# Designing a nanobody against ribosome hibernation promoting factor

Our target was ribosome hibernation promoting factor from an Opitutae bacterium.

Target sequence: MKNNLIISGLHLDLTVPLKKLVHDKMEKIFKHQEKIIRARIELDHDARSSSHQNEFTAKGHLELKGATITISSSSENMYKSIDDLIEKLDRGLRRRARLRRVKRKQHSLQDLPTAA

Starting nanobody, numbered sequentially along the chain: QVQLQESGGGLVQPGGSLRLSCAASGRTFSTDSMSWFRQAPGKEREFVAVAYGSSGSTFYADSVQGRFTVSRDDAKNTVYLQMNSLKPEDTAVYYCAITPYGSSGGPPAYWGQGTQVTVSA

Predicted structure:
Amino acid sequence: MKNNLIISGLHLDLTVPLKKLVHDKMEKIFKHQEKIIRARIELDHDARSSSHQNEFTAKGHLELKGATITISSSSENMYKSIDDLIEKLDRGLRRRARLRRVKRKQHSLQDLPTAA
Amino acid sequence: QVQLQESGGGLVQPGGSLRLSCAASGRTFSTDSMSWFRQAPGKEREFVAVAYGSSGSTFYADSVQGRFTVSRDDAKNTVYLQMNSLKPEDTAVYYCAITPYGSSGGPPAYWGQGTQVTVSA
């Protein structure tokens, strides 16, 4: 029930449709079993870019227990930048879950008595 | 076989309150987004509010922010809309809608038949 997602905009109108899109897309991220304490999504339109490739940036900050994931994605289209960001955040969380699972296995094996 | 049934609509004076309910059946909805839309006569259907399943977040259209509260009870597969400080502009047919997790960002996949809310002096 409590909102754990903060959306901000720089150099652009943060419209209701755009905010809702980010909320909708972030459901994939919040479905992960690891608790996300807070997510901040920052959207930026740099009209001064010499290339359209970096005109729209979506940056994500995931506050986790004992860690932070920070990822940025830029492209010629804000919707593409948001999609790319979501995919990268999802991959980062999946990688983190795999690493934590490996560490738990290693810790459990170290706790077992060594056979003579 | 997904079915959505809205209830709780009616006639109310300006400044009054109503609570809408939408009971859902036919699948498990705990990771789905449950939302409210409305359509006034002669206007297009518009987004009102959503209760997200995975994050537990809520989100509102600007026109209702601070006056409406969406909530959900996953054990009952039900979403609610508490509407306070009602205005004549809120007069519309209110629809419950569900967006499955895999369809996030797209239009809702399931719709109820609607319940009429009329705010009239």

Every structure here was modelled, and every binding outcome is a prediction, not a measurement.

## CDR2 and the target's helix

We began with Y52F+S54K+Y101N. The nanobody's Tyr52 had hydrogen-bonded to the target's Asp24, Ser54 had touched its Glu27, Phe30 and Lys31, and Tyr101 its Lys28 and Lys31. This variant's engagement with the target likely faded sharply. No reliable pose emerged, and removing Tyr52's bonding hydroxyl was only one possible cause.

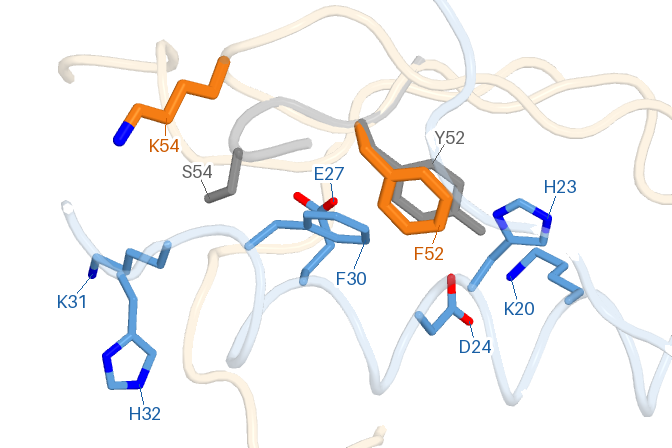
Y52F+S54K overlaid on the earlier pose near the target's Asp24, Glu27 and Lys31, with old side chains gray, new ones orange and target residues blue. These views use one predicted model apiece and draw its polar contacts as dashes; the text goes by what most predictions agree on, which may be fewer bonds.

Next came G56H, at a glycine that only grazed the target's Met1. It was expected to improve binding, and it joined the best design so far. The histidine brushed Met1 and Lys2, contacts too light to explain the gain.

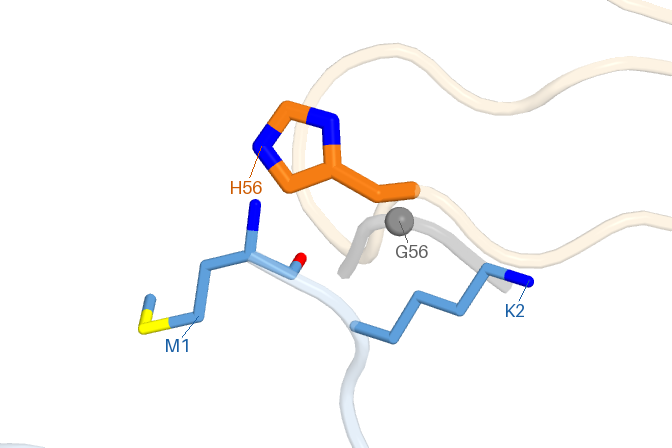
G56H beside the target's Met1 and Lys2.

S54D+G105D changed the serine beside the target's Glu27 and a CDR3 glycine skimming its Asp24. The interface was plausibly much less stable. The model found no convincing pose, perhaps because both new carboxylates would sit near acidic target residues.

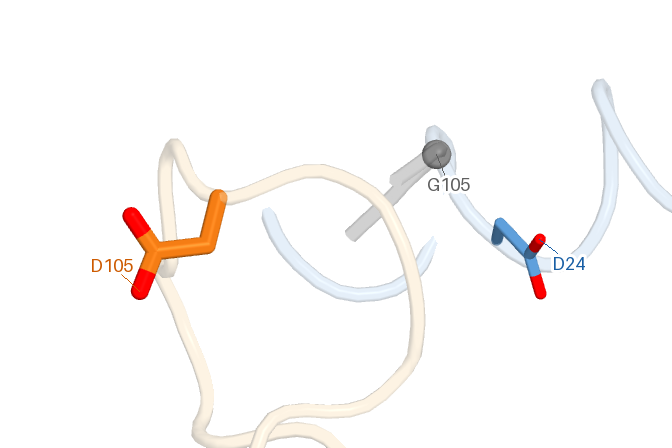
G105D overlaid on the earlier pose beside the target's Asp24.

F59Y added a hydroxyl to a ring nestled among the target's Val16, Lys19, Lys20 and His23. Engagement likely dropped steeply, with no dependable pose. That patch may have favored a nonpolar ring, since lysine stems, despite their charged tips, offer a greasy surface.

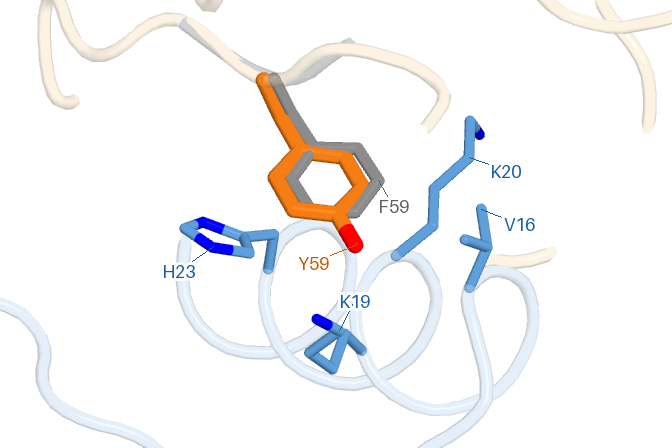
F59Y among the target's Val16, Lys19, Lys20 and His23.

Then we tried Y52W+S55E+Y101H. Tyr52 had lain against the target's His23, Asp24 and Glu27, Ser55 had hydrogen-bonded to that glutamate, and Tyr101 had reached the target's lysines. The combination was expected to weaken binding greatly. Its placement was uncertain; an acid facing Glu27, or tryptophan's bulk, could have been responsible.

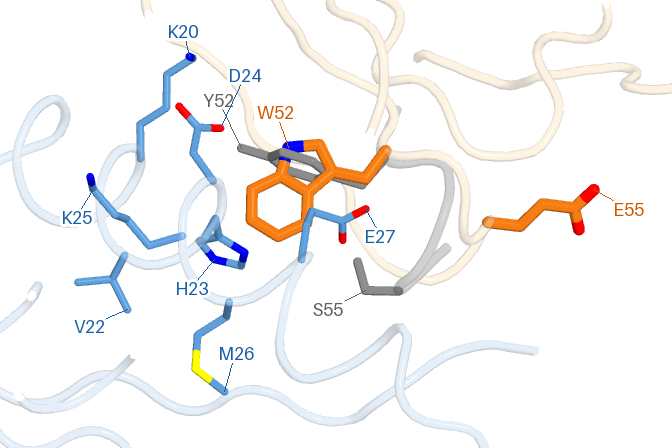
Y52W+S55E overlaid on the earlier pose near the target's His23, Asp24 and Glu27.

In T31R+S54E+F59W, the outgoing Thr31 and Ser54 had both touched the target's Lys31, while Phe59 had covered its Val16 patch. The interface was plausibly far less stable, and no pose could be trusted. Charge repulsion and an oversized ring were both candidates.

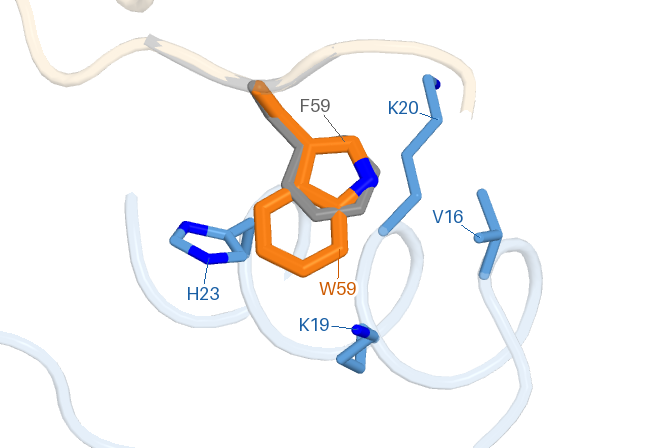
F59W overlaid on the earlier pose by the target's Val16, Lys19, Lys20 and His23.

F59S, alone, took the ring away from that same target patch. Engagement likely fell drastically. The nanobody had no settled position, which suggested that serine offered too little nonpolar surface.

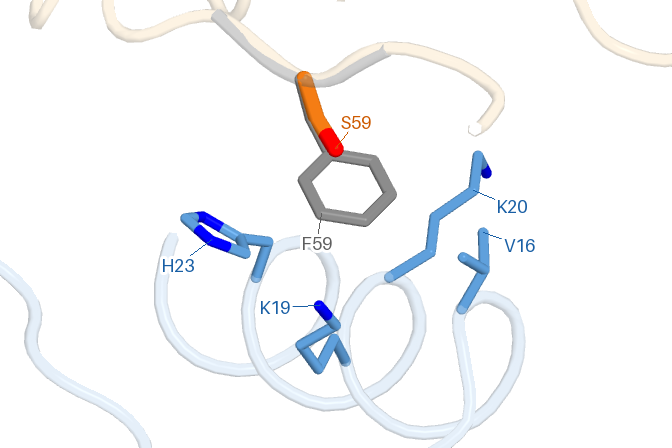
F59S overlaid on the earlier pose by the target's Val16, Lys19, Lys20 and His23.

Y52R+S55R replaced the hydrogen-bonding partners of the target's Asp24 and Glu27. The pair was expected to weaken binding severely, and it produced no credible pose. The charges looked complementary, but long arginines may not have fitted where the loop lay close to the helix.

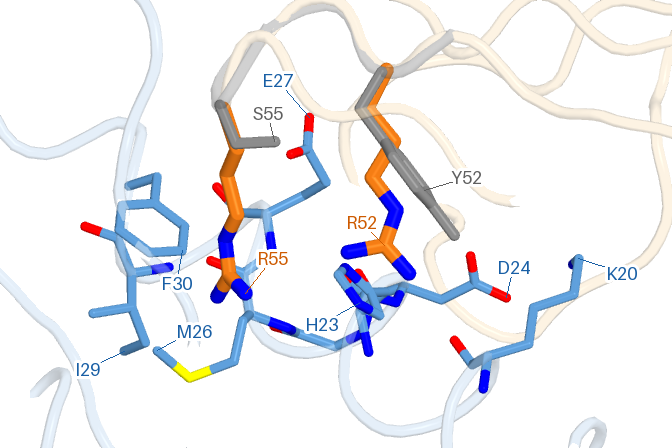
Y52R+S55R overlaid on the earlier pose near the target's Asp24 and Glu27.

## The target's N-terminal segment and acidic face

Now consider T28D+S57N+P100D. The nanobody's Thr28 and Pro100 had made no lasting contact, and Ser57 by then only grazed the target's His23. The interface was plausibly much more stable, so this became the best design so far. Asn57 hydrogen-bonded to the backbone of the target's Asn3, while neither aspartate made steady contact. An amide suits exposed backbone, but the trial could not divide the credit.

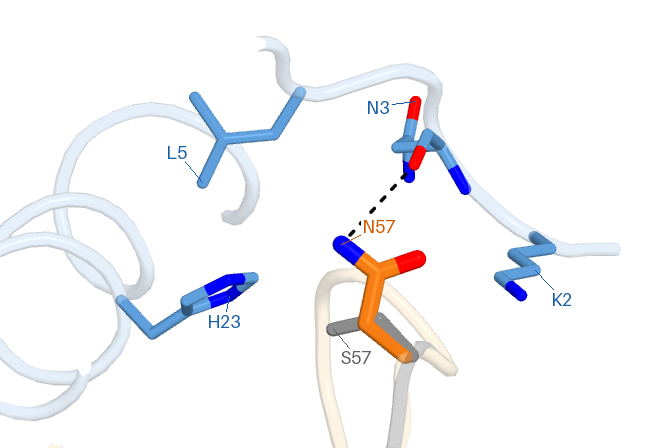
S57N near the target's Lys2, Asn3, Leu5 and His23.

Y52E+F59L+G105R replaced two rings lying on the target's helix, plus the glycine brushing its Asp24 and Lys25. Engagement likely faded markedly. With no trustworthy pose, we could only suspect that glutamate at 52 was unwelcome beside the target's acids.

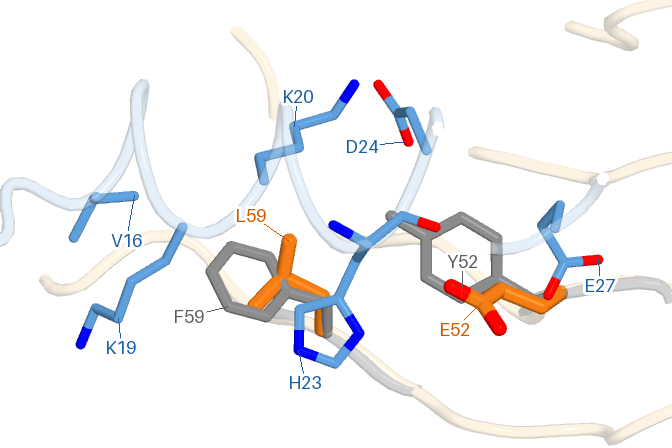
Y52E+F59L overlaid on the earlier pose near the target's Lys20, His23, Asp24 and Glu27.

S33R+S54Y enlarged two serines: Ser33 had scarcely reached the target's Glu27, while Ser54 had bonded to it through its backbone and touched Phe30 and Lys31. The pair was expected to improve binding, and both edits were carried forward. Arg33 formed a salt bridge with the target's Asp24, Tyr54 kept the serine's contacts, and Tyr101 gained a hydrogen bond to the target's Lys31. Charge pairing and broader packing may both have helped.

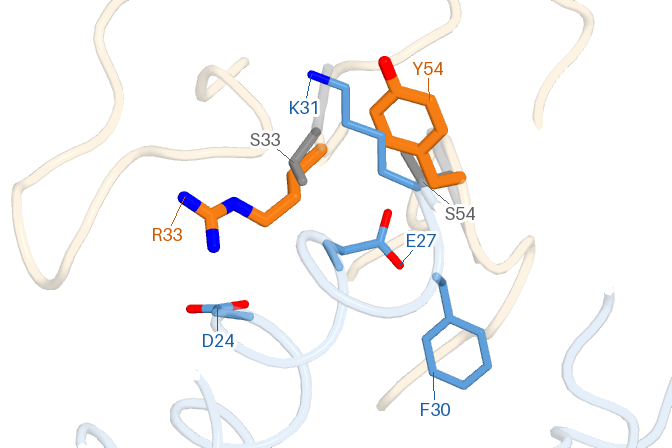
S33R+S54Y beside the target's Asp24, Glu27, Phe30 and Lys31.

## CDR3 and the two sides of CDR2

N57P+Y101D+S104G altered three hydrogen-bonding residues: Asn57 had bonded to the target's Asn4, Tyr101 to its Lys31, and Ser104 to its Lys25. The interface was plausibly far less stable. The model could not place this variant reliably, perhaps because several polar anchors went at once.

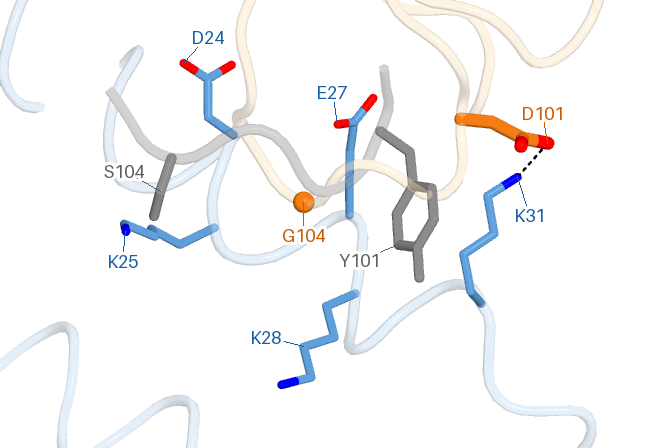
Y101D+S104G near the target's Lys25, Glu27, Lys28 and Lys31.

In Y54K+S55M+N57S, the outgoing Tyr54 and Ser55 had held the target's Glu27 and Phe30, and Asn57 its Asn3 and Asn4. Engagement likely declined steeply, and the pose shifted. Met55 packed on the target's Leu5, His23, Glu27 and Phe30, but Lys54 and Ser57 made only glancing contact. The new packing apparently did not replace the lost hydrogen bonds.

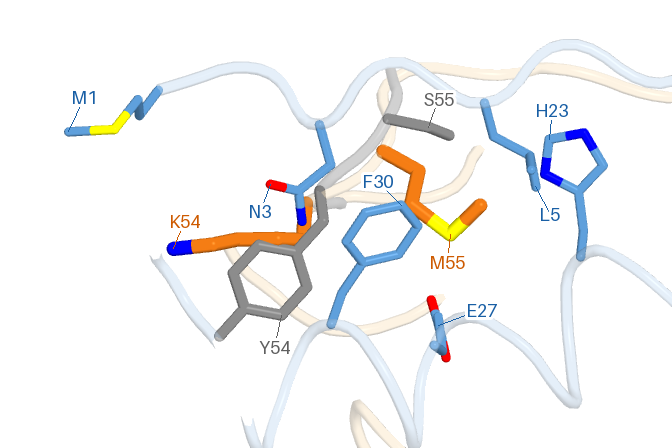
Y54K+S55M near the target's Asn3, Leu5, Glu27 and Phe30, with the old binder overlaid on the new pose.

R33H+N57L+F59L changed the salt-bridge partner of the target's Asp24, the amide bonded to its Asn4, and the ring on its Val16 patch. The set was expected to leave binding about as it was, and was not kept. His33 touched the target's Glu27, Leu57 its Asn3, Leu5 and His23, and Leu59 stayed on the patch, with the nanobody's Phe47 taking over Val16. Nonpolar packing may have offset the missing polar bonds.

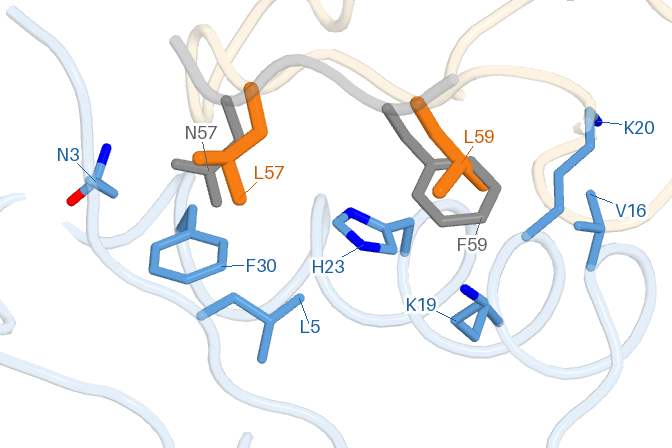
N57L+F59L near the target's Asn3, Leu5, Lys19, Lys20 and His23.

G53A+Y54S edited two residues whose backbones had bonded to the target's Glu27; the tyrosine had also covered its Phe30 and Lys31. The interface was plausibly much less stable. Ala53 lost its bond, while Ser54 kept the tyrosine's partners and added a bond to Glu27. Either the extra methyl or the missing ring could have mattered.

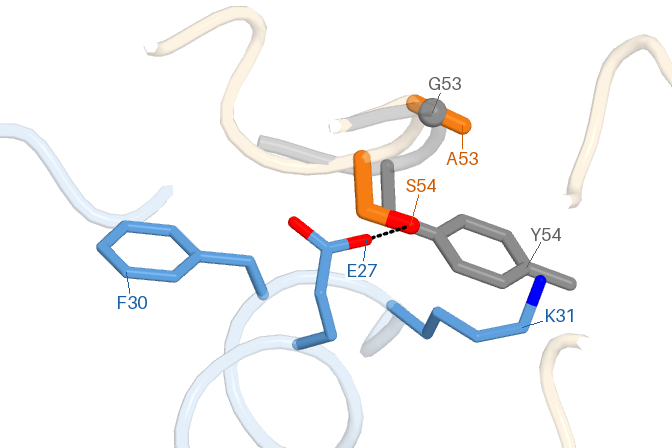
G53A+Y54S beside the target's Glu27, Phe30 and Lys31.

R33H+N57M+F59Y returned to the residues facing the target's Asp24, Asn4 and Val16. Engagement likely faded. Met57 packed on the target's Asn3, Leu5 and Phe30, and this time Tyr59 sat on Lys19, Lys20 and His23. The salt bridge disappeared, as did Tyr101's bond to the target's Lys31. Since His33 had also featured in the neutral trial, the difference probably lay at 57 or 59.

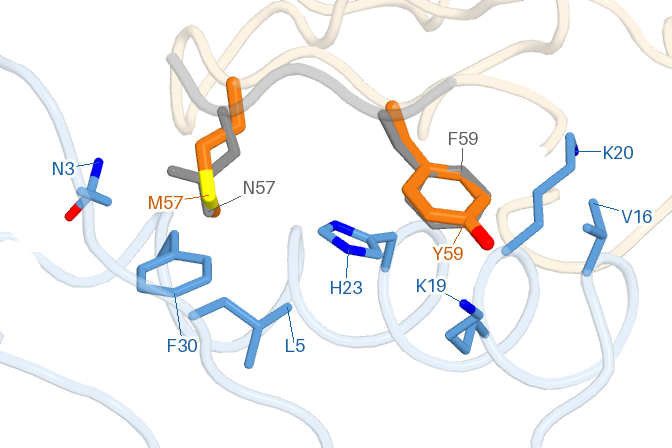
N57M+F59Y near the target's Asn3, Leu5, Lys20, His23 and Phe30.

Y54K+S55V+F59V replaced both residues on the target's Glu27 and Phe30, along with the ring on its Val16 patch. This was expected to weaken binding substantially. Lys54 hardly reached the target's Phe30, Val55 touched Leu5 and Phe30, and Val59 kept only Lys19 and Lys20. Arg33 gained a salt bridge to the target's Glu27, apparently too little to repay the lost hydrogen bonds and rings.

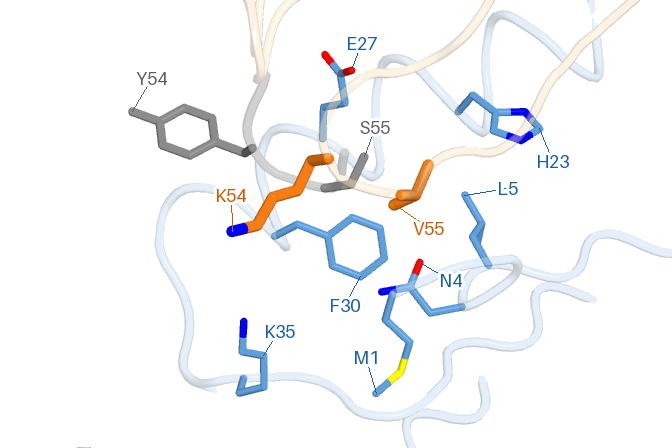
Y54K+S55V near the target's Leu5, Glu27 and Phe30.

Y54S, by itself, restored the original serine where tyrosine had rested on the target's Phe30 and Lys31. The interface was plausibly far less stable. Ser54 hydrogen-bonded to the target's Asn3 and Glu27 but left Phe30 and Lys31. Serine had served in earlier designs, yet in this one the ring appeared important for seating the loop.

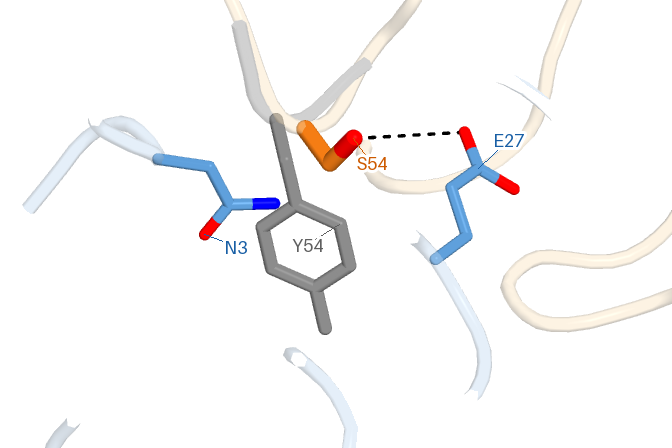
Y54S near the target's Asn3 and Glu27, with the old binder overlaid on the new pose.

## The whole interface

The best design overall carried T28D+S33R+S54Y+G56H+S57N+P100D. It had a confidently modelled interface and was predicted to bind far better than the starting nanobody.

Final sequence: QVQLQESGGGLVQPGGSLRLSCAASGRDFSTDRMSWFRQAPGKEREFVAVAYGYSHNTFYADSVQGRFTVSRDDAKNTVYLQMNSLKPEDTAVYYCAITDYGSSGGPPAYWGQGTQVTVSA

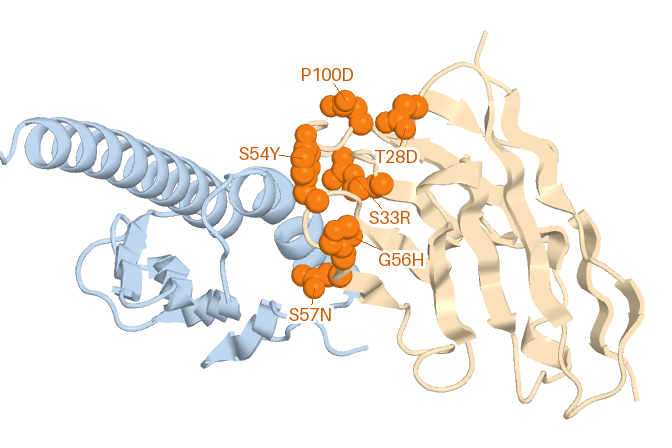
The final complex, with the target pale blue, the binder pale orange and side chains that differ from the start as orange spheres.

So what did this target want? The predictions favored a CDR2 loop fitted closely around the target's Glu27, with backbone hydrogen bonds from Gly53, Tyr54 and Ser55 and a small hydroxyl side chain at 55. They favored aromatic rings along the helix: Tyr52 bonding to the target's Asp24, Tyr54 on its Phe30 and Lys31, and Tyr101 reaching that same lysine. Position 59 preferred a sizeable nonpolar side chain, phenylalanine or, in one combination, leucine.

Around that core, the predictions favored histidine at 56, and the best design paired Arg33 with the target's Asp24 and Asn57 with its Asn3 and Asn4. Those last two pairings looked replaceable, at least in one combination.

The predictions argued against shrinking Tyr54 to serine or putting a polar residue at 59. Variants with charges at 52, 54 or 55, or without tyrosine at 52 or 101, also fared poorly, although those edits always came with others.